# Nanobody mutations against Photorhabdus acylphosphatase

The target is acylphosphatase from Photorhabdus laumondii subsp. laumondii.

Target sequence: MIKYGVTIYVYGRVQGVGFRYQTFRWAKLNRLTGYVCNLHDGSVKIVAYGDSEQLNTLTHWLEQGGPPGARIDNFSSQSCAVEDIADFIVRH

Starting nanobody, numbered sequentially along the chain: QVQLVESGGGSVQAGGSLRLSCAASGSTSSLQTLAWFRQAPGKGREGVAVIASSTYYADAVKGRFTISQDNAKNTLYLQMNSLKPEDTAMYYCAATFILLDAGLIFPEGLYRYWGQGTQVTVSS

Predicted complex (target, then binder):
Amino acid sequence: MIKYGVTIYVYGRVQGVGFRYQTFRWAKLNRLTGYVCNLHDGSVKIVAYGDSEQLNTLTHWLEQGGPPGARIDNFSSQSCAVEDIADFIVRH
Amino acid sequence: QVQLVESGGGSVQAGGSLRLSCAASGSTSSLQTLAWFRQAPGKGREGVAVIASSTYYADAVKGRFTISQDNAKNTLYLQMNSLKPEDTAMYYCAATFILLDAGLIFPEGLYRYWGQGTQVTVSS
């Protein structure tokens, strides 16, 4: 099984609305590893590791609006190096 | 969701030219990597030309094929010049929301959206 990494920046009304927690829960259910954090510019950063189906499912979920209660205006995704992280966490 | 529809395929003699089009619809503003792939009879599907952070071409088509994009029409093009019988294949438009690194652009693995294909046949 080939693993990939993706770094995603999410813009919109995405901080202070439970976005990180709901992304964490979603990622755990979908067996992704990595982390999610707020950035100082008001965006959310997601770093995720998984196979192609898992990562494509993540980007599909965000395109469909992501967590309830958030408003995603847009997001950008870029492939990144896979890191050996055992879990998915919320990070500062 | 994204839908991709190819057109412009056909038959041409060696040395000729064709221009392929790929119309994209749906959530197209989020697409970060756009590509043309091809599959010859009995062969695997291979990357031909890609727009990502830069423009990339397979060695077999460099100098003969040009990938381009019309943002206003959400359309991807492949201009194919100096066609050879070896270019005979089904040509596919492909796309992903992920901006792919150079090592990931030609393998099909992370391309989520695919068209149905358009046939290009080059006779000698």

All structures and effects on binding described here are computed predictions, not measurements.

## 1. L100H

What happens when L100, in the nanobody's CDR3, becomes histidine?

Prediction: The mutation is computed to be strongly unfavorable. L100 only grazes the target's S79, yet with histidine the model cannot place the binder reliably. So slight a contact does not explain so large a loss. The starting design remains the parent, the best design so far and the base for the next variant.

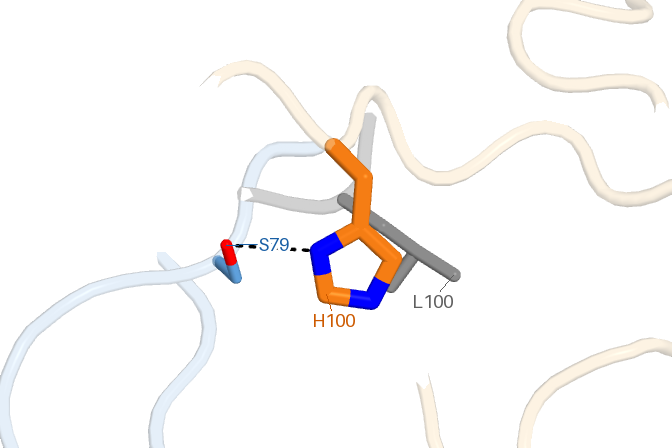
L100H beside target S79, with the old side chain in gray, the new one in orange and target residues in blue. Here and below, any dashes link polar atoms that lie close in one sampled model; the text follows the consensus of the predictions, so the two can differ.

## 2. S30F

How does phenylalanine compare with serine at position 30 of CDR1?

Prediction: Predicted affinity increases greatly. S30 forms a hydrogen bond with the target's E63. F30 gives up that bond and lies against target E63, N74 and F75, reaching from helix to strand. The broad ring probably covers more surface than serine can, outweighing the lost polar contact. This variant becomes the parent.

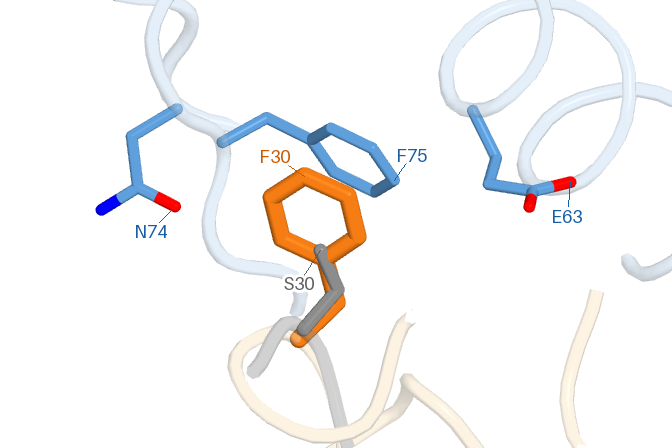
S30F with target residues E63, N74 and F75.

## 3. S29Q + G109S

What is the effect of glutamine at 29 in CDR1 together with serine at 109 in CDR3?

Prediction: The pair is predicted to stabilize the complex. Neither serine nor glutamine at 29 makes lasting contact with the target. G109 only brushes target S52 and N56, whereas S109 forms a hydrogen bond with target Y4. That makes position 109 the likelier contributor, although neither mutation is tested alone. Both are carried into the new parent.

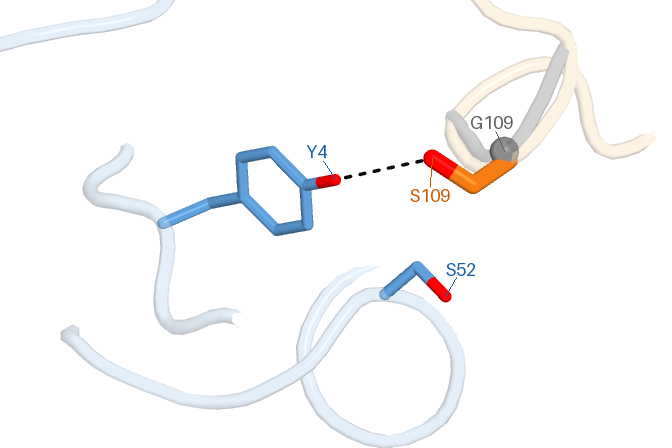
G109S with target residues Y4 and S52.

## 4. F30Y + I98H

What follows from tyrosine at 30 in CDR1 and histidine at 98 in CDR3?

Prediction: Predicted affinity is essentially unchanged. Y30 meets target E63, N74 and F75, just as F30 does. I98 rests on the target's strand residues V6, Q78 and S79. H98 keeps V6 but shifts toward target L55, T59 and S77, with hydrogen bonds to N56 and S77. The backbone of binder S109 also gains a bond to target S52.

These new bonds bring no net benefit, perhaps because burying polar groups costs their interactions with water. The parent is kept.

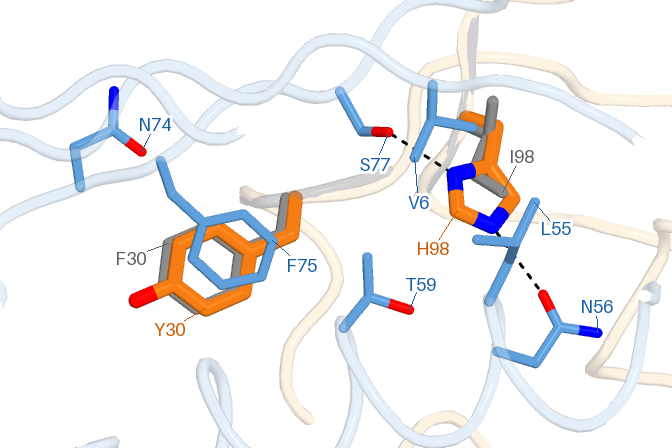
I98H and F30Y with target residues V6, L55, N56, T59, N74, F75 and S77.

## 5. F30S + S109G

What if binder positions 30 and 109 return to their starting residues?

Prediction: The variant ranks far worse. The contacts of F30 with target E63, N74 and F75 shrink to a faint touch between S30 and F75. G109 loses the hydrogen bond to target Y4 and merely skims S52 and N56. Given variant 2, removing the ring probably accounts for much of the loss, though the two effects are not separated here. The parent stays.

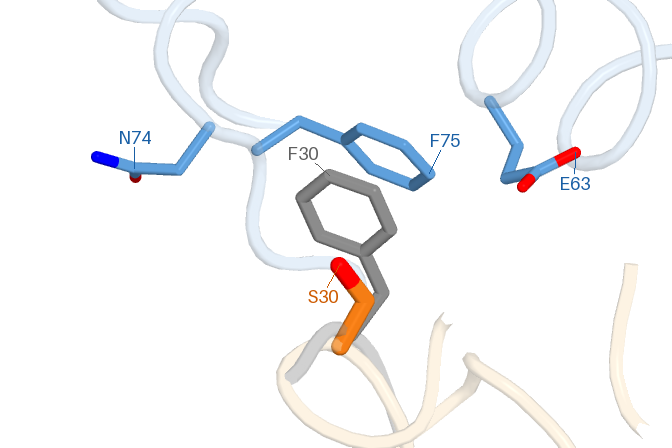
F30S with target residues E63, N74 and F75.

## 6. F30G

How does the binder fare with glycine at position 30?

Prediction: The predicted effect is strongly negative. With no side chain, G30 leaves target E63, N74 and F75 without taking up any other stable contact. A new hydrogen bond from the backbone of binder S109 to target N56 does not compensate. Serine and glycine both fare poorly here, suggesting that this patch needs a large side chain to cover it. F30 is retained.

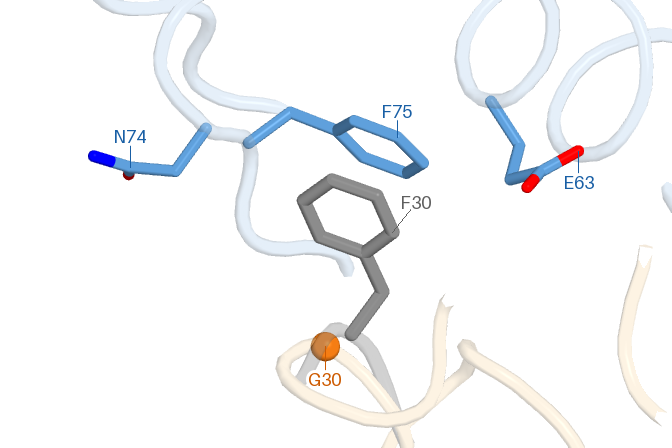
F30G with target residues E63, N74 and F75.

## 7. F97G

What does glycine do in place of F97 in CDR3?

Prediction: This mutation is predicted to destabilize the complex severely. F97 sits against target T59, E63 and F75, sharing the last two with binder F30. G97 manages only a marginal contact with target S77, and binder S27 loses both its hydrogen bond and its close fit with target E63. The ring seems to fill space between helix and strand, and may also help hold CDR1 in place. The parent is unchanged.

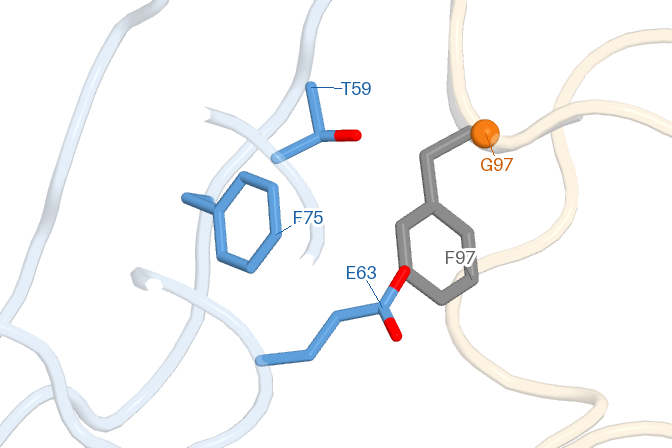
F97G with target residues T59, E63 and F75.

## 8. R112W

How does tryptophan compare with arginine at position 112 of CDR3?

Prediction: The exchange is computed to be favorable. R112 lies along target N56 and H60, with a hydrogen bond to H60. W112 instead covers target L55, N56 and T59 and bonds to S52. Elsewhere in the binder, framework residue Q1 settles against target H60, the S109 backbone bonds to target S52, and F97 loses contact with target T59.

A rigid, largely nonpolar ring plausibly suits this helical surface better than a flexible, charged chain. This variant is the new parent.

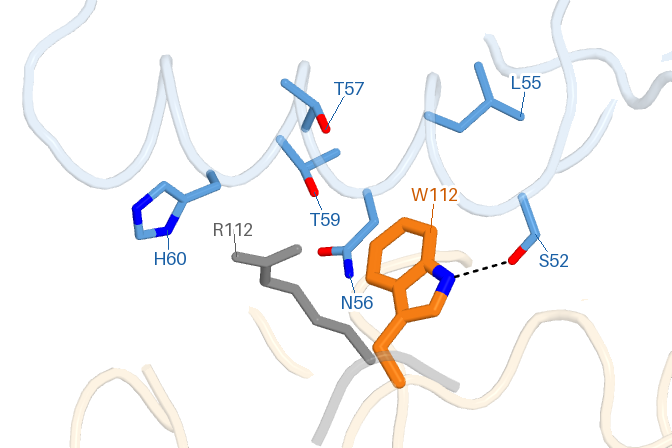
R112W with target residues S52, L55, N56, T57, T59 and H60.

## 9. F97H

What happens with histidine at binder position 97?

Prediction: Predicted affinity decreases. F97 contacts target E63 and F75, while H97 touches T59 and F75 and forms a hydrogen bond with E63. Meanwhile, binder Q1 loses its contact with target H60 and its backbone bond to E63, and binder S27 no longer fits closely against E63. The smaller, more polar ring appears to be a poorer match beside the target's F75, despite the added bond. F97 stays.

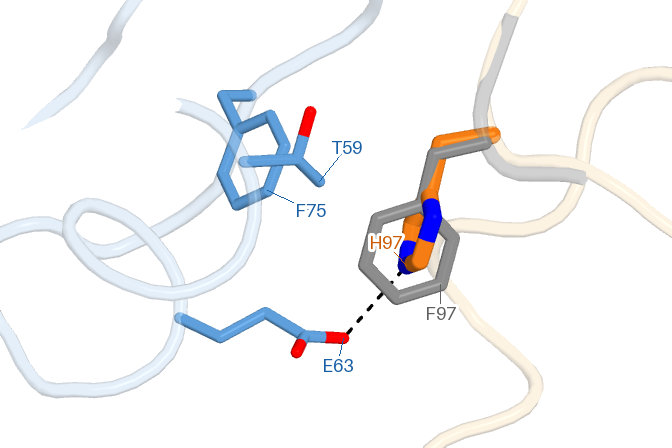
F97H with target residues T59, E63 and F75.

## 10. P107V + W112Y

What comes of placing valine at 107 and tyrosine at 112, both in CDR3?

Prediction: The variant ranks about level with the parent. P107 has no persistent target contact, and V107 only grazes target Y4. Y112 rests on target N56 and H60, giving up tryptophan's contacts with L55 and T59 and its bond to S52. Binder F97 regains target T59, while binder S109 loses its bonds to target Y4 and S52. Another large aromatic residue seems workable at 112, at least alongside V107. Neither mutation is adopted.

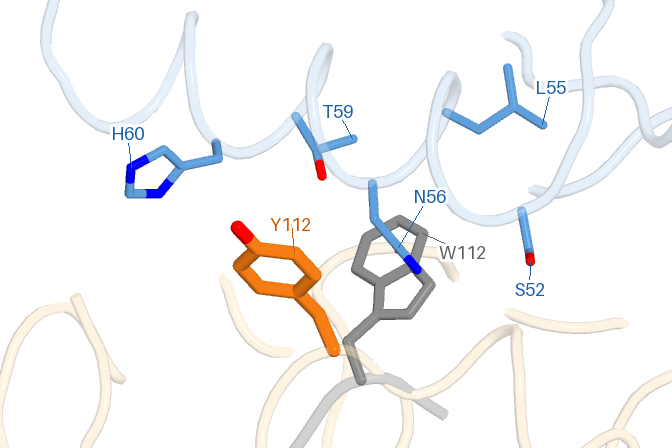
W112Y with target residues S52, L55, N56, T59 and H60.

## 11. S54G

What is the effect of changing S54 in CDR2 to glycine?

Prediction: The predicted effect is neutral. Neither residue engages the target in a sustained way, so removing the serine side chain probably has little bearing on the interface. The parent is kept.

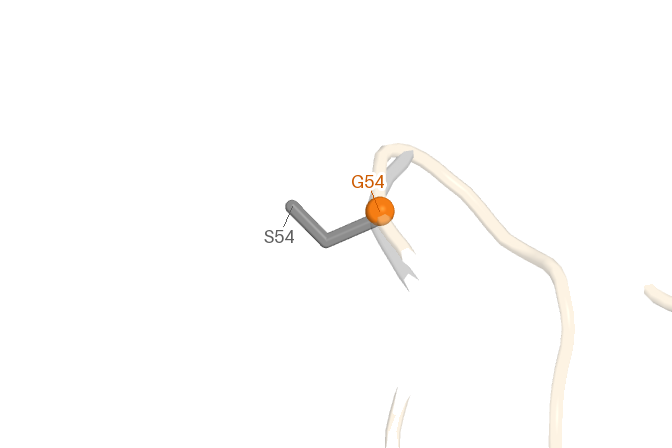
S54G, with no target residue close enough to be drawn.

## 12. W112V

How does valine perform at binder position 112?

Prediction: The mutation is predicted to destabilize the complex. V112 keeps contact with target N56 but loses tryptophan's reach to L55 and T59 and its hydrogen bond to S52. The backbone of binder S109 also loses its bond to target S52, although binder F97 regains target T59. Being nonpolar is apparently not enough here, and the breadth of an aromatic ring seems to matter. W112 remains.

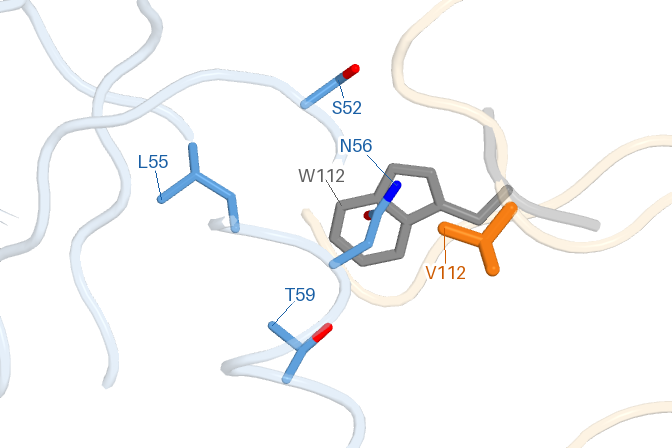
W112V with target residues S52, L55, N56 and T59.

## 13. S109M

What if S109 in CDR3 becomes methionine?

Prediction: Predicted affinity stays about the same. Serine's hydrogen bond to target Y4 gives way to methionine lying against that tyrosine, and the backbone bond to target S52 persists. Tyrosine offers both a hydroxyl and a ring, which may explain why polar and nonpolar partners serve about equally. The parent keeps S109.

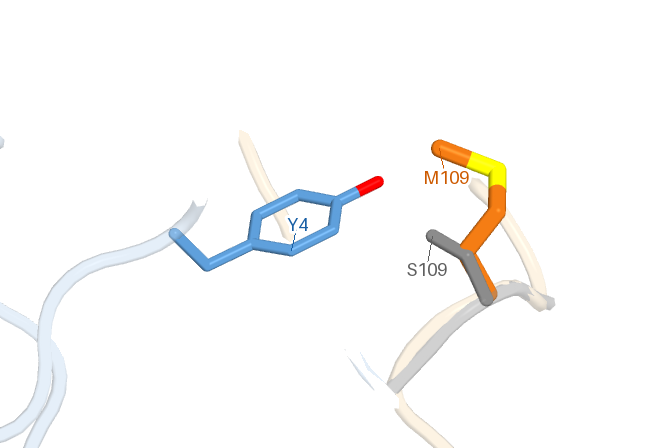
S109M with target residue Y4.

## 14. F97H + W112Y

What happens when histidine at 97 is combined with tyrosine at 112 in CDR3?

Prediction: The combination is computed to be highly unfavorable. H97 contacts target T59 and E63 and bonds to T59, but loses phenylalanine's contact with F75. Y112 retains only target N56, giving up S52, L55 and T59, and binder Q1 leaves target H60.

The loss exceeds that of F97H alone, although W112Y is tolerated in variant 10. Both positions border target T59, so tyrosine may be adequate only while F97 is there to share that surface. The parent stands.

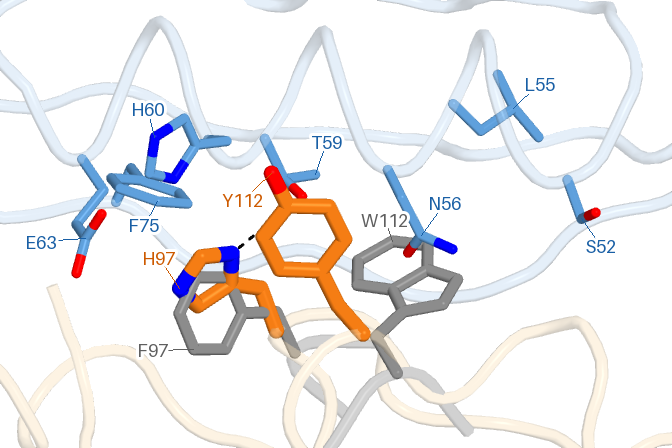
F97H and W112Y with target residues S52, L55, N56, T59, H60, E63 and F75.

## 15. L110N

How does asparagine compare with leucine at position 110 of CDR3?

Prediction: The two rank about equally. L110 nestles against target Y4 and S52, whereas N110 forms a hydrogen bond with S52. Other binder residues adjust: T96 bonds to target N56, F97 reaches target T59, and I98 meets target Y4. In exchange, S109 loses its bond to target Y4, and W112 loses its bond to target S52 and its contact with L55. Gains and losses appear to cancel, and L110 is kept.

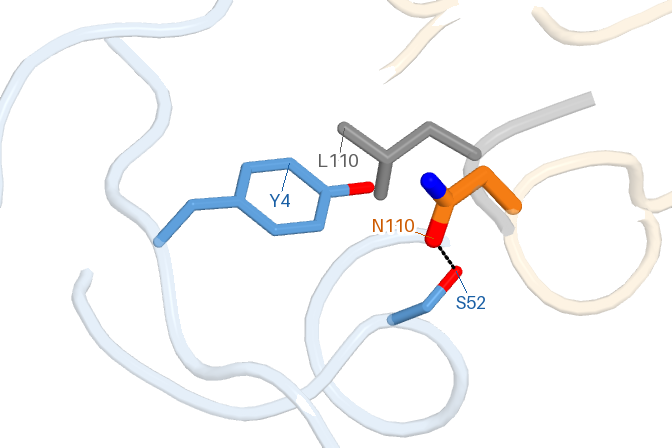
L110N with target residues Y4 and S52.

## 16. L99W

What does tryptophan do at position 99 of CDR3?

Prediction: Predicted affinity decreases sharply. L99 forms backbone-to-backbone hydrogen bonds with target S77 and S79, as paired β-strands do, and rests against Q78. W99 preserves all of this, so the contacts do not explain the loss. The bulkier side chain might strain the loop, but that is conjecture. The parent retains L99.

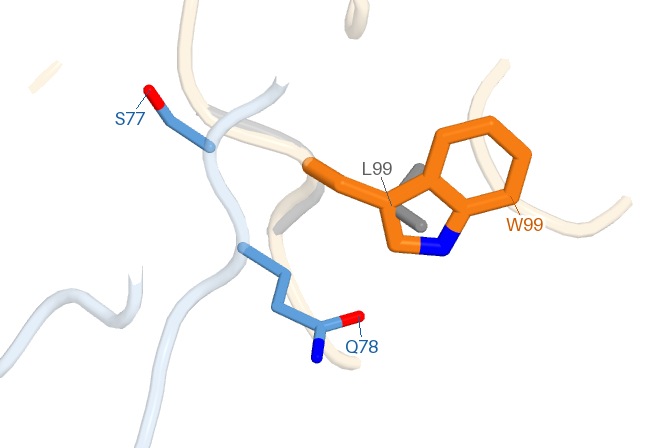
L99W with target residues S77 and Q78.

## 17. F97H + G103E

What is the result of histidine at 97 together with glutamate at 103 in CDR3?

Prediction: The predicted effect is negative. H97 touches and bonds to target T59 but lacks phenylalanine's contacts with E63 and F75. Neither G103 nor E103 holds a contact with the target. The outcome resembles that of F97H alone, so histidine is the likely cause, with no sign that glutamate offsets it. Neither mutation is carried forward.

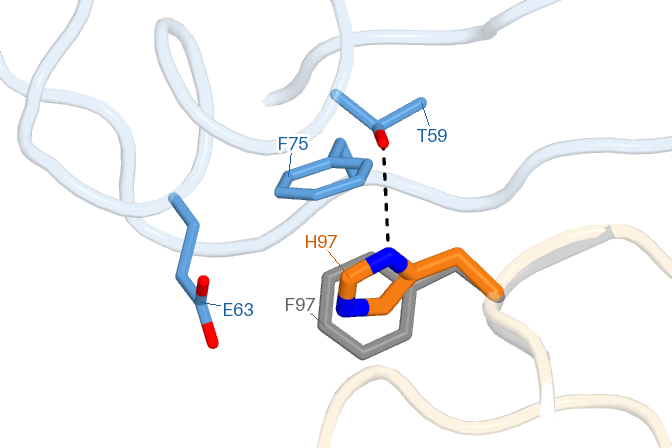
F97H with target residues T59, E63 and F75.

## The final design

The best design is variant 8, which carries S29Q + S30F + G109S + R112W. It ranks far better than the starting nanobody in predicted binding, and its interface is modelled with confidence.

Final sequence: QVQLVESGGGSVQAGGSLRLSCAASGSTQFLQTLAWFRQAPGKGREGVAVIASSTYYADAVKGRFTISQDNAKNTLYLQMNSLKPEDTAMYYCAATFILLDAGLIFPESLYWYWGQGTQVTVSS

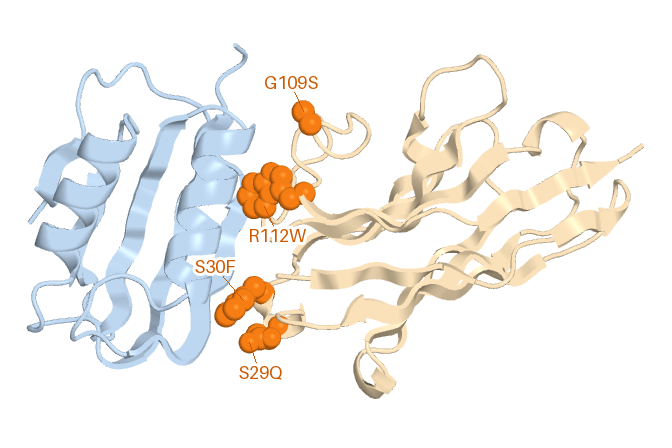
The whole final complex, with the target in pale blue, the binder in pale orange and side chains that differ from the start as orange spheres.

## What this target wants from a binder

The predictions favor aromatic side chains at binder positions 30, 97 and 112. Phenylalanine at 30 covers target E63, N74 and F75, and tyrosine appears tolerated, at least alongside H98. Phenylalanine at 97 adjoins it on target E63 and F75, a region that binder Q1 and S27 also reach through E63. Tryptophan at 112 covers the helical surface formed by target S52, L55, N56 and T59.

Along the target's S77–S79 strand, the predictions favor keeping L99, with its backbone pairing, and the neighboring L100. Binder I98 and D101 add contacts along this strand. The region around target Y4 and S52 is more permissive, accepting serine or methionine at binder position 109 and leucine or asparagine at 110.

The predictions argue against serine or glycine at 30, glycine or histidine at 97, tryptophan at 99, histidine at 100, and valine or a return to arginine at 112. Across these variants, covering the target's helix and neighboring strand with well-placed rings is favored more consistently than adding hydrogen bonds.